The target is a response regulator transcription factor from the Terrabacteria group.

Target sequence: MMPQVFPELTDREREILNLIAQGYNNSDIAHRLVLSLKTVANHVSNIFSKLQVADRAQAIIRAREAGLGKE

Starting minibinder sequence: SGNLSENEAADIFHDRAVAIGKKIGVSNEDLYEEYKHVDNKLGKTFNVAVKVVKKYAKSEKEAEKYLKELEEIKAELEKEMQ

This is the structural model for those sequences.
Amino acid sequence: MMPQVFPELTDREREILNLIAQGYNNSDIAHRLVLSLKTVANHVSNIFSKLQVADRAQAIIRAREAGLGKE
Amino acid sequence: SGNLSENEAADIFHDRAVAIGKKIGVSNEDLYEEYKHVDNKLGKTFNVAVKVVKKYAKSEKEAEKYLKELEEIKAELEKEMQ
Repeated sequence: MMPQVFPELTDREREILNLIAQGYNNSDIAHRLVLSLKTVANHVSNIFSKLQVADRAQAIIRAREAGLGKE
Repeated sequence: SGNLSENEAADIFHDRAVAIGKKIGVSNEDLYEEYKHVDNKLGKTFNVAVKVVKKYAKSEKEAEKYLKELEEIKAELEKEMQ
């Protein structure tokens, strides 16, 4: 019985955060998930706001500390 | 229930629609080319998904099957939205 990391995120936002933690840029994420760049950018903006982080590097650190980015 | 936002419903529908394209056998590159400009809106994504099924389905029977599935998924998600 394990609590879901970052419960404030939607399932899609958590999926995208995991890819961010793996080092994927927005174009890579868009291709991988078959989404427009605009949709990815909007999700990334919402993720940063919900995590209260200022930039991508901070988001990566927060995500990896929680165990994301491992494949 | 009424617990899905419009954005959440659009995300779910998009994933279901892409999965149908993959079942038809559309490559990831071709799917990306079809979806790369779509707004993340349930209705907009539905229109693209219909286009993809009509363009790539291998028979009229396969197209009819997946068009019906798309309509059912859309209706299901619309019932869950606020």

The structures and binding effects described here, however plausible, are computed rather than measured.

The first variant applies p.Asn40Leu to the starting design, the initial template, at a loop residue that rests against target Thr39. For this variant, the predicted affinity declines. Leucine still meets Thr39, so the contacts offer little explanation, though an exposed loop may suit a polar residue better.

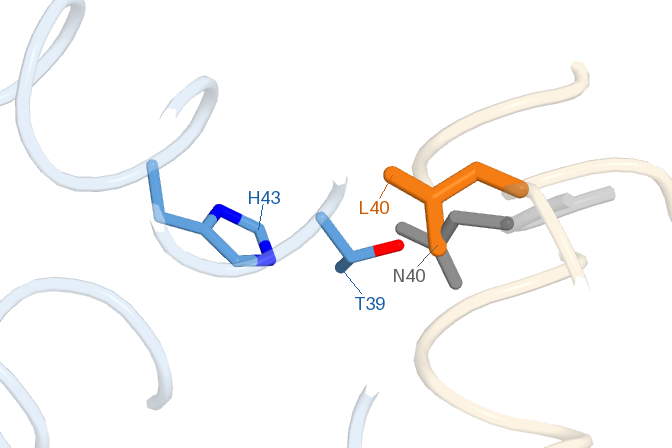
The p.Asn40Leu edit with target Thr39 and His43; close-ups show the old side chain in gray, the new one in orange and target residues in blue. The close-ups each come from a single predicted structure, whose polar contacts are dashed; the text follows the consensus of the predictions, so the two can differ.

The edit p.Lys41Glu reverses the charge of a loop residue with no stable target contact. In silico, affinity improves over the template. Glutamate makes no stable contact either, so any benefit may come from longer-range electrostatics or loop conformation. This variant becomes the template.

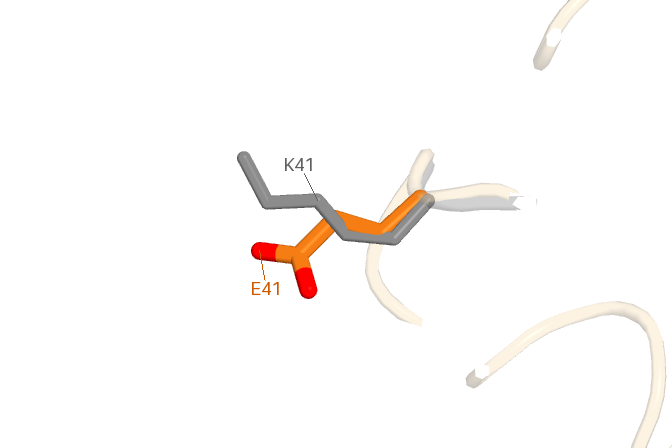
The p.Lys41Glu edit, with no target residue near enough to show.

The next variant combines p.His14Ser and p.Asn40Asp. Binder His14, in helix 1, hydrogen-bonds to the backbone of target Val34 and lies against target Leu35, while binder Asn40 meets target Thr39. The modelled interaction suffers greatly. Serine only grazes the histidine's partners, although binder Asp40 and Asp39 gain hydrogen bonds to target Thr39 and Ser36, respectively. Losing the ring plausibly outweighs these gains, but the edits are not separated.

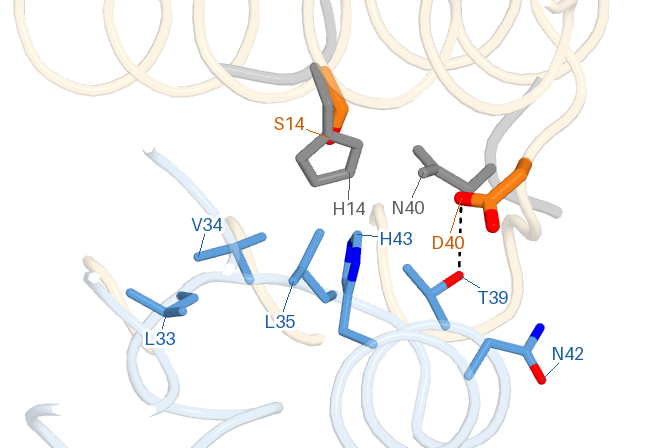
The p.His14Ser and p.Asn40Asp edits with target Val34, Leu35 and Thr39.

In helix 2, p.Asn28Ile replaces a side chain that hydrogen-bonds to the backbone of target His31. The computed verdict is reduced binding. Isoleucine only brushes target His31 and Val34, and its lack of a polar group to keep the bond probably accounts for the decline.

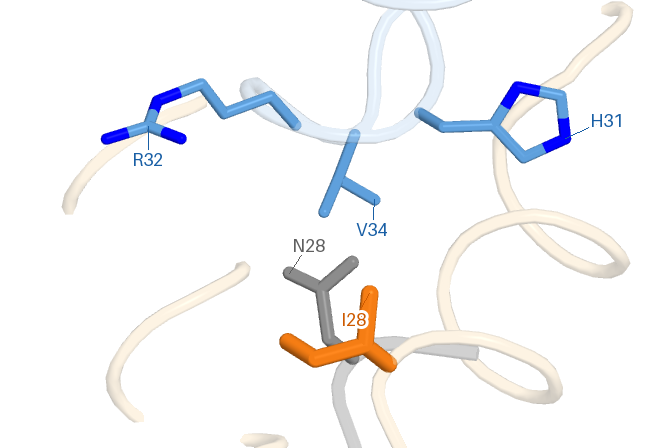
The p.Asn28Ile edit with target His31, Arg32 and Val34.

The pair p.Lys36Glu and p.Asp39Thr alters a lysine that skims target Ser36 and Leu37 and an aspartate that forms a salt bridge with target Lys38. For this variant, the predicted affinity falls sharply. Glutamate retains the marginal contacts, whereas threonine has no lasting partner. The lost salt bridge is a likely cause, though the charge reversal may contribute.

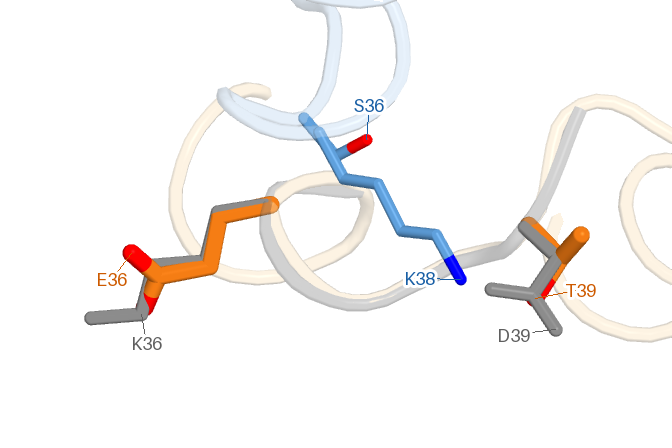
The p.Lys36Glu and p.Asp39Thr edits with target Ser36 and Lys38.

The edits p.Glu6Ser and p.Asp15Ala remove two acids from helix 1. Binder Glu6 has no stable target contact, while Asp15 forms a salt bridge with target Arg12 and, in the starting design, lies near target Glu15. In silico, affinity improves over the template. Serine makes no stable contact and alanine scarcely reaches Arg12. Binder Asp11 also loses its bridge to Arg12, and the binder Val38 backbone its hydrogen bond to target Ser36. These losses do not explain the gain, which might reflect alanine's helix preference or less crowding of negative charge. Both edits enter the template.

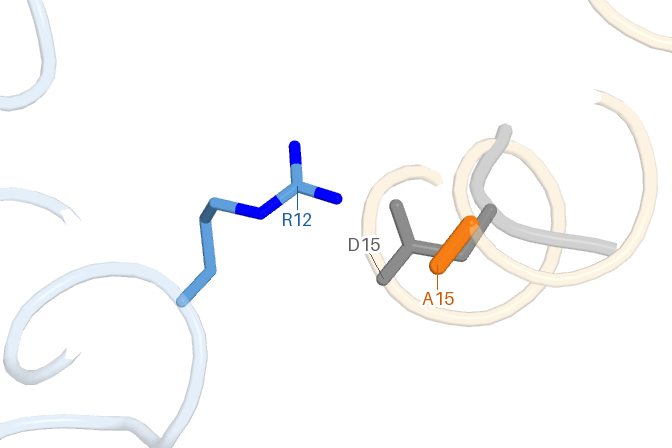
The p.Asp15Ala edit with target Arg12.

Together, p.Asn28Phe and p.Tyr35Arg replace the asparagine bonded to the target His31 backbone and a tyrosine lying against target Val34. The predicted interaction suffers severely. No reliable bound arrangement emerges, so new contacts cannot be assigned. Removing a hydrogen-bonding group and placing a charge beside valine could each be responsible.

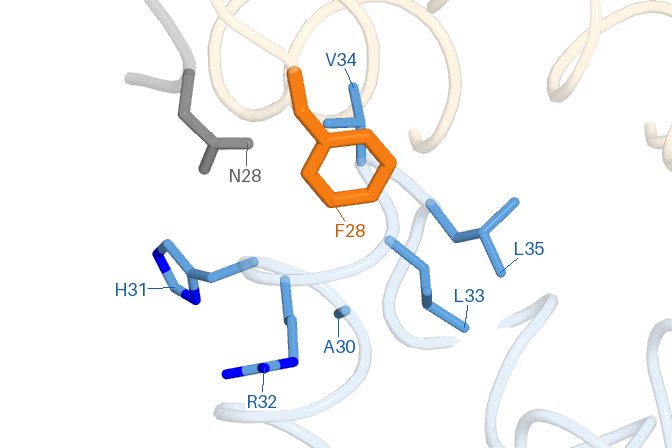
The p.Asn28Phe edit, overlaid on the template's pose, with target Ala30 through Leu35.

The edit p.Tyr32His changes a helix 2 ring that rests on target Ala30 and His31. The computed verdict is greatly reduced binding. Histidine contacts target His31 and Val34 and hydrogen-bonds to the target Leu35 backbone, and binder Val38 regains its bond to target Ser36. The Ala30 contact disappears, however, suggesting that coverage by a larger, less polar ring matters more than added hydrogen bonds.

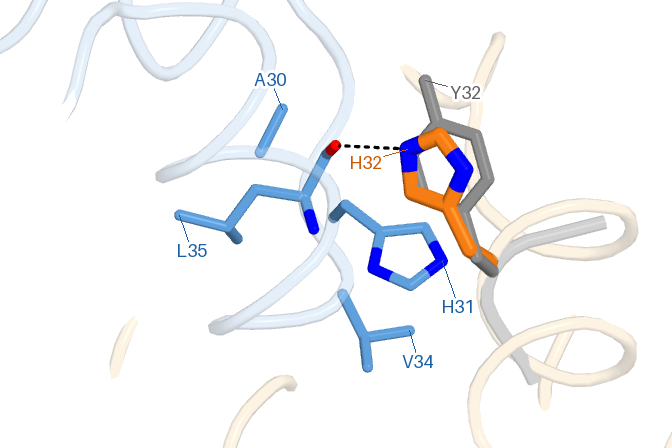
The p.Tyr32His edit with target Ala30, His31, Val34 and Leu35.

In the binder loop, p.His37Thr replaces a residue that only grazes target Ser36. For this variant, the predicted affinity holds about steady. Threonine makes the same glancing contact, consistent with a peripheral position, and the template keeps histidine.

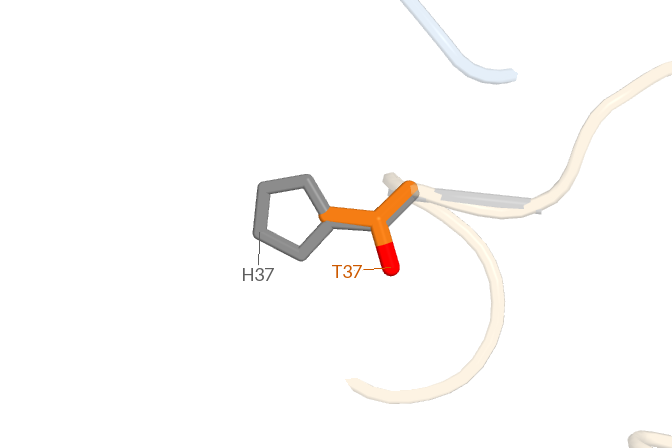
The p.His37Thr edit, with no target residue near enough to show.

The pair p.Glu8Leu and p.His14Arg changes the glutamate lying against target Thr10 and the histidine engaging target Val34 and Leu35. In silico, affinity drops far below that of the template. Leucine preserves the Thr10 contact, and arginine keeps the backbone bond and the Leu35 contact but no longer nestles against Val34. A long, charged side chain may fit poorly here, although neither edit is tested alone.

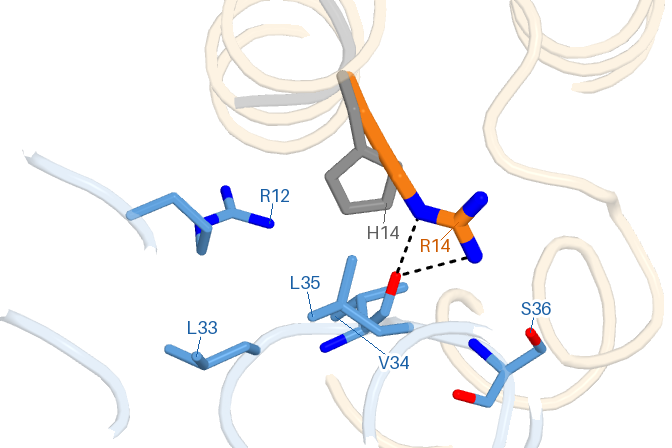
The p.His14Arg edit with target Arg12 and Leu33 through Ser36.

Another variant joins p.His14Trp, at the same site on target Val34 and Leu35, with p.Met81Leu, at a residue lacking stable target contact. The modelled interaction suffers greatly. Tryptophan retains the histidine's contacts and binder Leu81 gains none, but binder Glu8 parts from target Thr10. The bulkier ring may shift helix 1, though this variant cannot assign the cause.

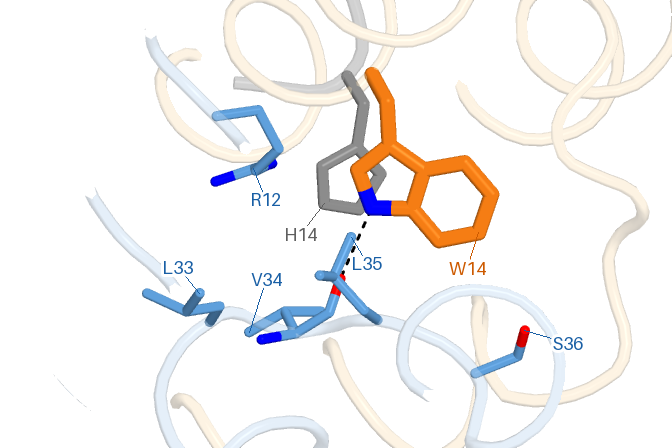
The p.His14Trp edit with target Arg12 and Leu33 through Ser36.

The edits p.Tyr32Arg and p.Asn40Asp replace the ring covering target Ala30 and His31 and the asparagine beside target Thr39. The computed verdict is much weaker binding. The binder finds no dependable placement on the target, leaving its contacts unknown. Trading the aromatic ring for a flexible, charged chain is a plausible cause, but the added acid may share responsibility.

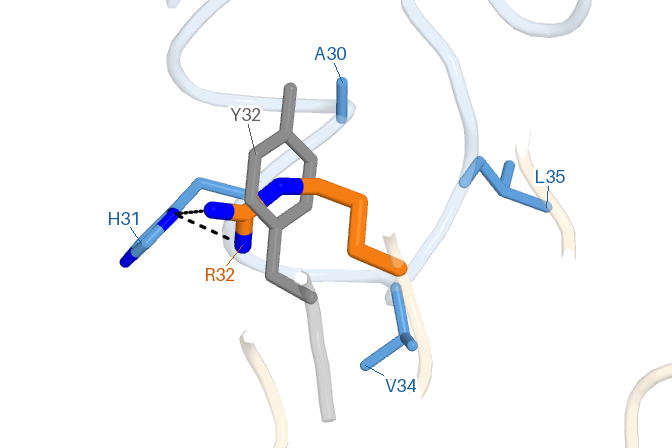
The p.Tyr32Arg edit with target Ala30, His31, Val34 and Leu35.

The edit p.Asn28His exchanges the asparagine that hydrogen-bonds to the target His31 backbone. For this variant, the predicted affinity improves. Histidine preserves that bond and also leans on target Arg32. Binder Glu29 gains a hydrogen bond to target His31 and binder Asp11 recovers its bridge to target Arg12, while binder Leu31 loses contact with target Val34. The ring probably helps by adding surface while keeping a polar group. This variant becomes the template.

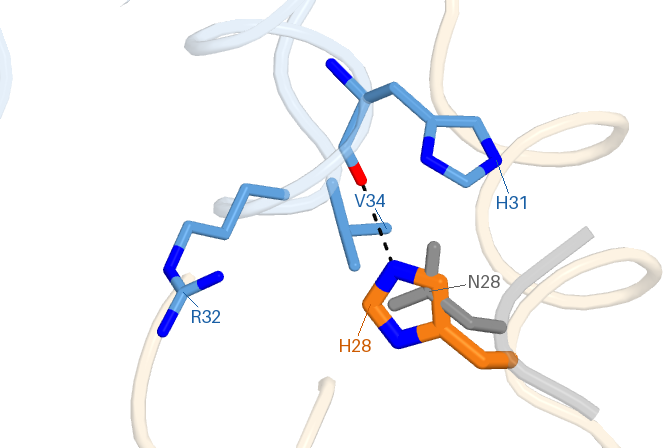
The p.Asn28His edit with target His31, Arg32 and Val34.

Applied alone, p.His14Trp enlarges the ring that bonds to the target Val34 backbone and lies against target Val34 and Leu35. In silico, affinity declines steeply relative to the template. Tryptophan keeps both Val34 interactions but loses Leu35, and binder His28 separates from target Arg32. Since both tryptophan variants retain the hydrogen bond yet lose a contact elsewhere, excess bulk probably disturbs how the binder sits.

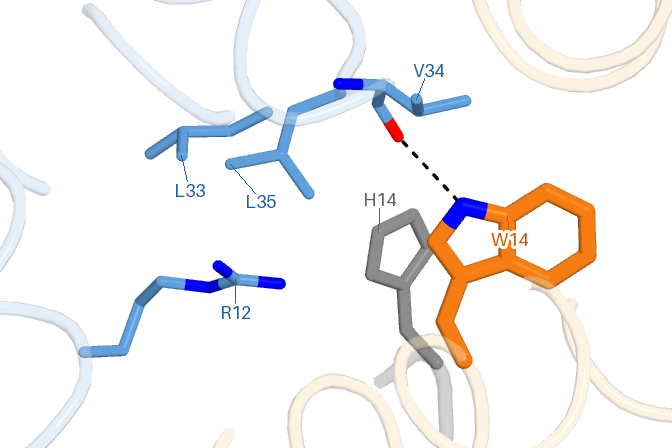
The p.His14Trp edit with target Arg12, Leu33, Val34 and Leu35.

The edit p.Tyr32Phe removes the hydroxyl from the ring resting on target Ala30 and His31. The modelled interaction is essentially unaffected. Phenylalanine covers the same two residues, which suggests that the six-membered ring does the work and the hydroxyl is dispensable. The template keeps tyrosine.

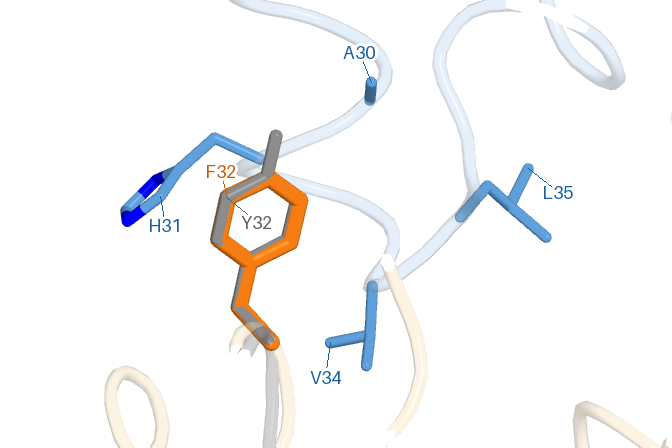
The p.Tyr32Phe edit with target Ala30, His31, Val34 and Leu35.

In helix 1, p.Asp11Gln replaces an aspartate that lies against target Arg12, forms a salt bridge with it and hydrogen-bonds to target His43. The computed verdict is sharply reduced binding. The bound position is too uncertain for new contacts to be read. Glutamine is longer and uncharged, so it probably cannot engage both partners as the short acid does.

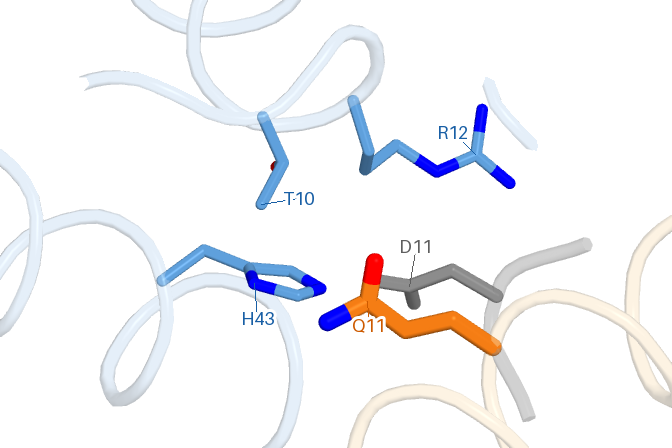
The p.Asp11Gln edit with target Thr10, Arg12 and His43.

With p.His14Ile, a branched aliphatic side chain replaces the histidine that contacts target Val34 and Leu35 and bonds to the Val34 backbone. For this variant, the predicted affinity declines. Isoleucine keeps only the Leu35 contact. Binder Asp11 and Asp39 also lose their salt bridges, and binder His28 leaves target Arg32, suggesting that histidine at position 14 helps align the wider interface.

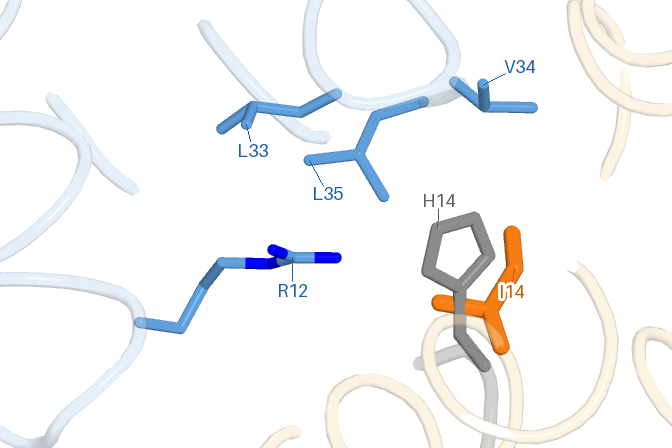
The p.His14Ile edit with target Arg12, Leu33, Val34 and Leu35.

The pair p.Glu29Pro and p.Asp39Ser alters a helix 2 glutamate that touches and hydrogen-bonds to target His31 and the loop aspartate paired with target Lys38. In silico, affinity falls below that of the template. Proline has no lasting target contact, and serine merely brushes target Thr39. The result fits a role for the Lys38 salt bridge, but the lost His31 bond or proline's effect on the helix could also matter.

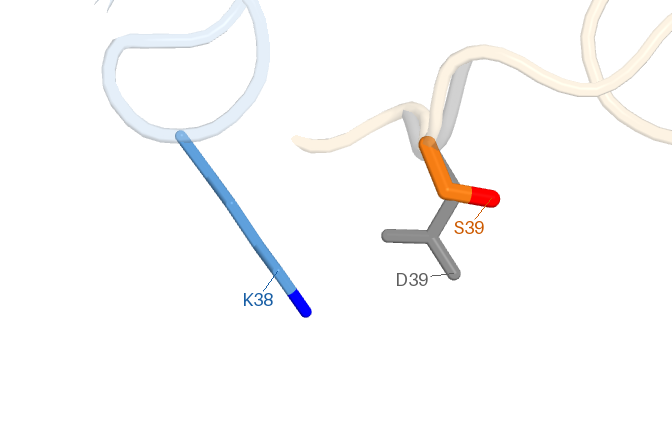
The p.Asp39Ser edit with target Lys38.

Together, p.His14Arg and p.Tyr32Leu replace the histidine on target Val34 and Leu35 and the tyrosine on target Ala30 and His31. The predicted interaction suffers heavily. No trustworthy complex emerges from which to read contacts. Losing a closely fitting ring from each helix is a likely reason, although the share of each edit is unknown.

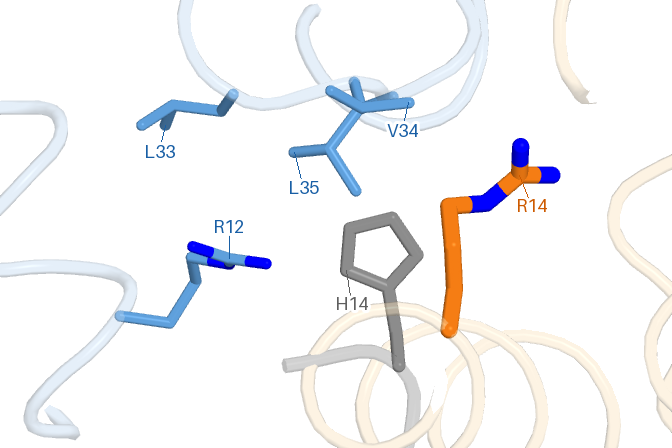
The p.His14Arg edit with target Arg12, Leu33, Val34 and Leu35.

The best design overall carries p.Glu6Ser, p.Asp15Ala, p.Asn28His and p.Lys41Glu. Its predicted binding is far better than that of the starting design, and its interface is modelled with confidence.

Final sequence: SGNLSSNEAADIFHARAVAIGKKIGVSHEDLYEEYKHVDNELGKTFNVAVKVVKKYAKSEKEAEKYLKELEEIKAELEKEMQ

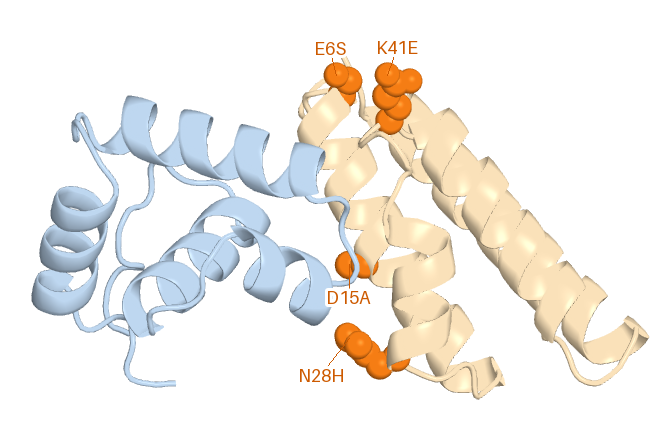
The final complex, with the target in pale blue, the binder in pale orange and side chains that differ from the start as orange spheres.

The predictions favor a binder that covers target Ala30 through Leu35 with well-sized rings and offers acids to the basic residues nearby. The clearest preferences are aspartate at binder position 11, facing target Arg12 and His43; histidine at 14, on target Val34 and Leu35; and tyrosine or phenylalanine at 32, over target Ala30 and His31. Position 28 favors a side chain that can hydrogen-bond to the target His31 backbone, with histidine ahead of asparagine, and position 40 prefers asparagine to leucine. Binder Asp39, paired with target Lys38, and binder Tyr35, against target Val34, also appear worth keeping, although that evidence comes only from combined edits.

The predictions disfavor a bulkier ring or an aliphatic chain at 14, glutamine at 11, isoleucine at 28 and a small polar ring at 32. They do not require every salt bridge, since alanine at 15 is accommodated alongside serine at 6, and they favor glutamate over lysine at 41 even without a direct target contact.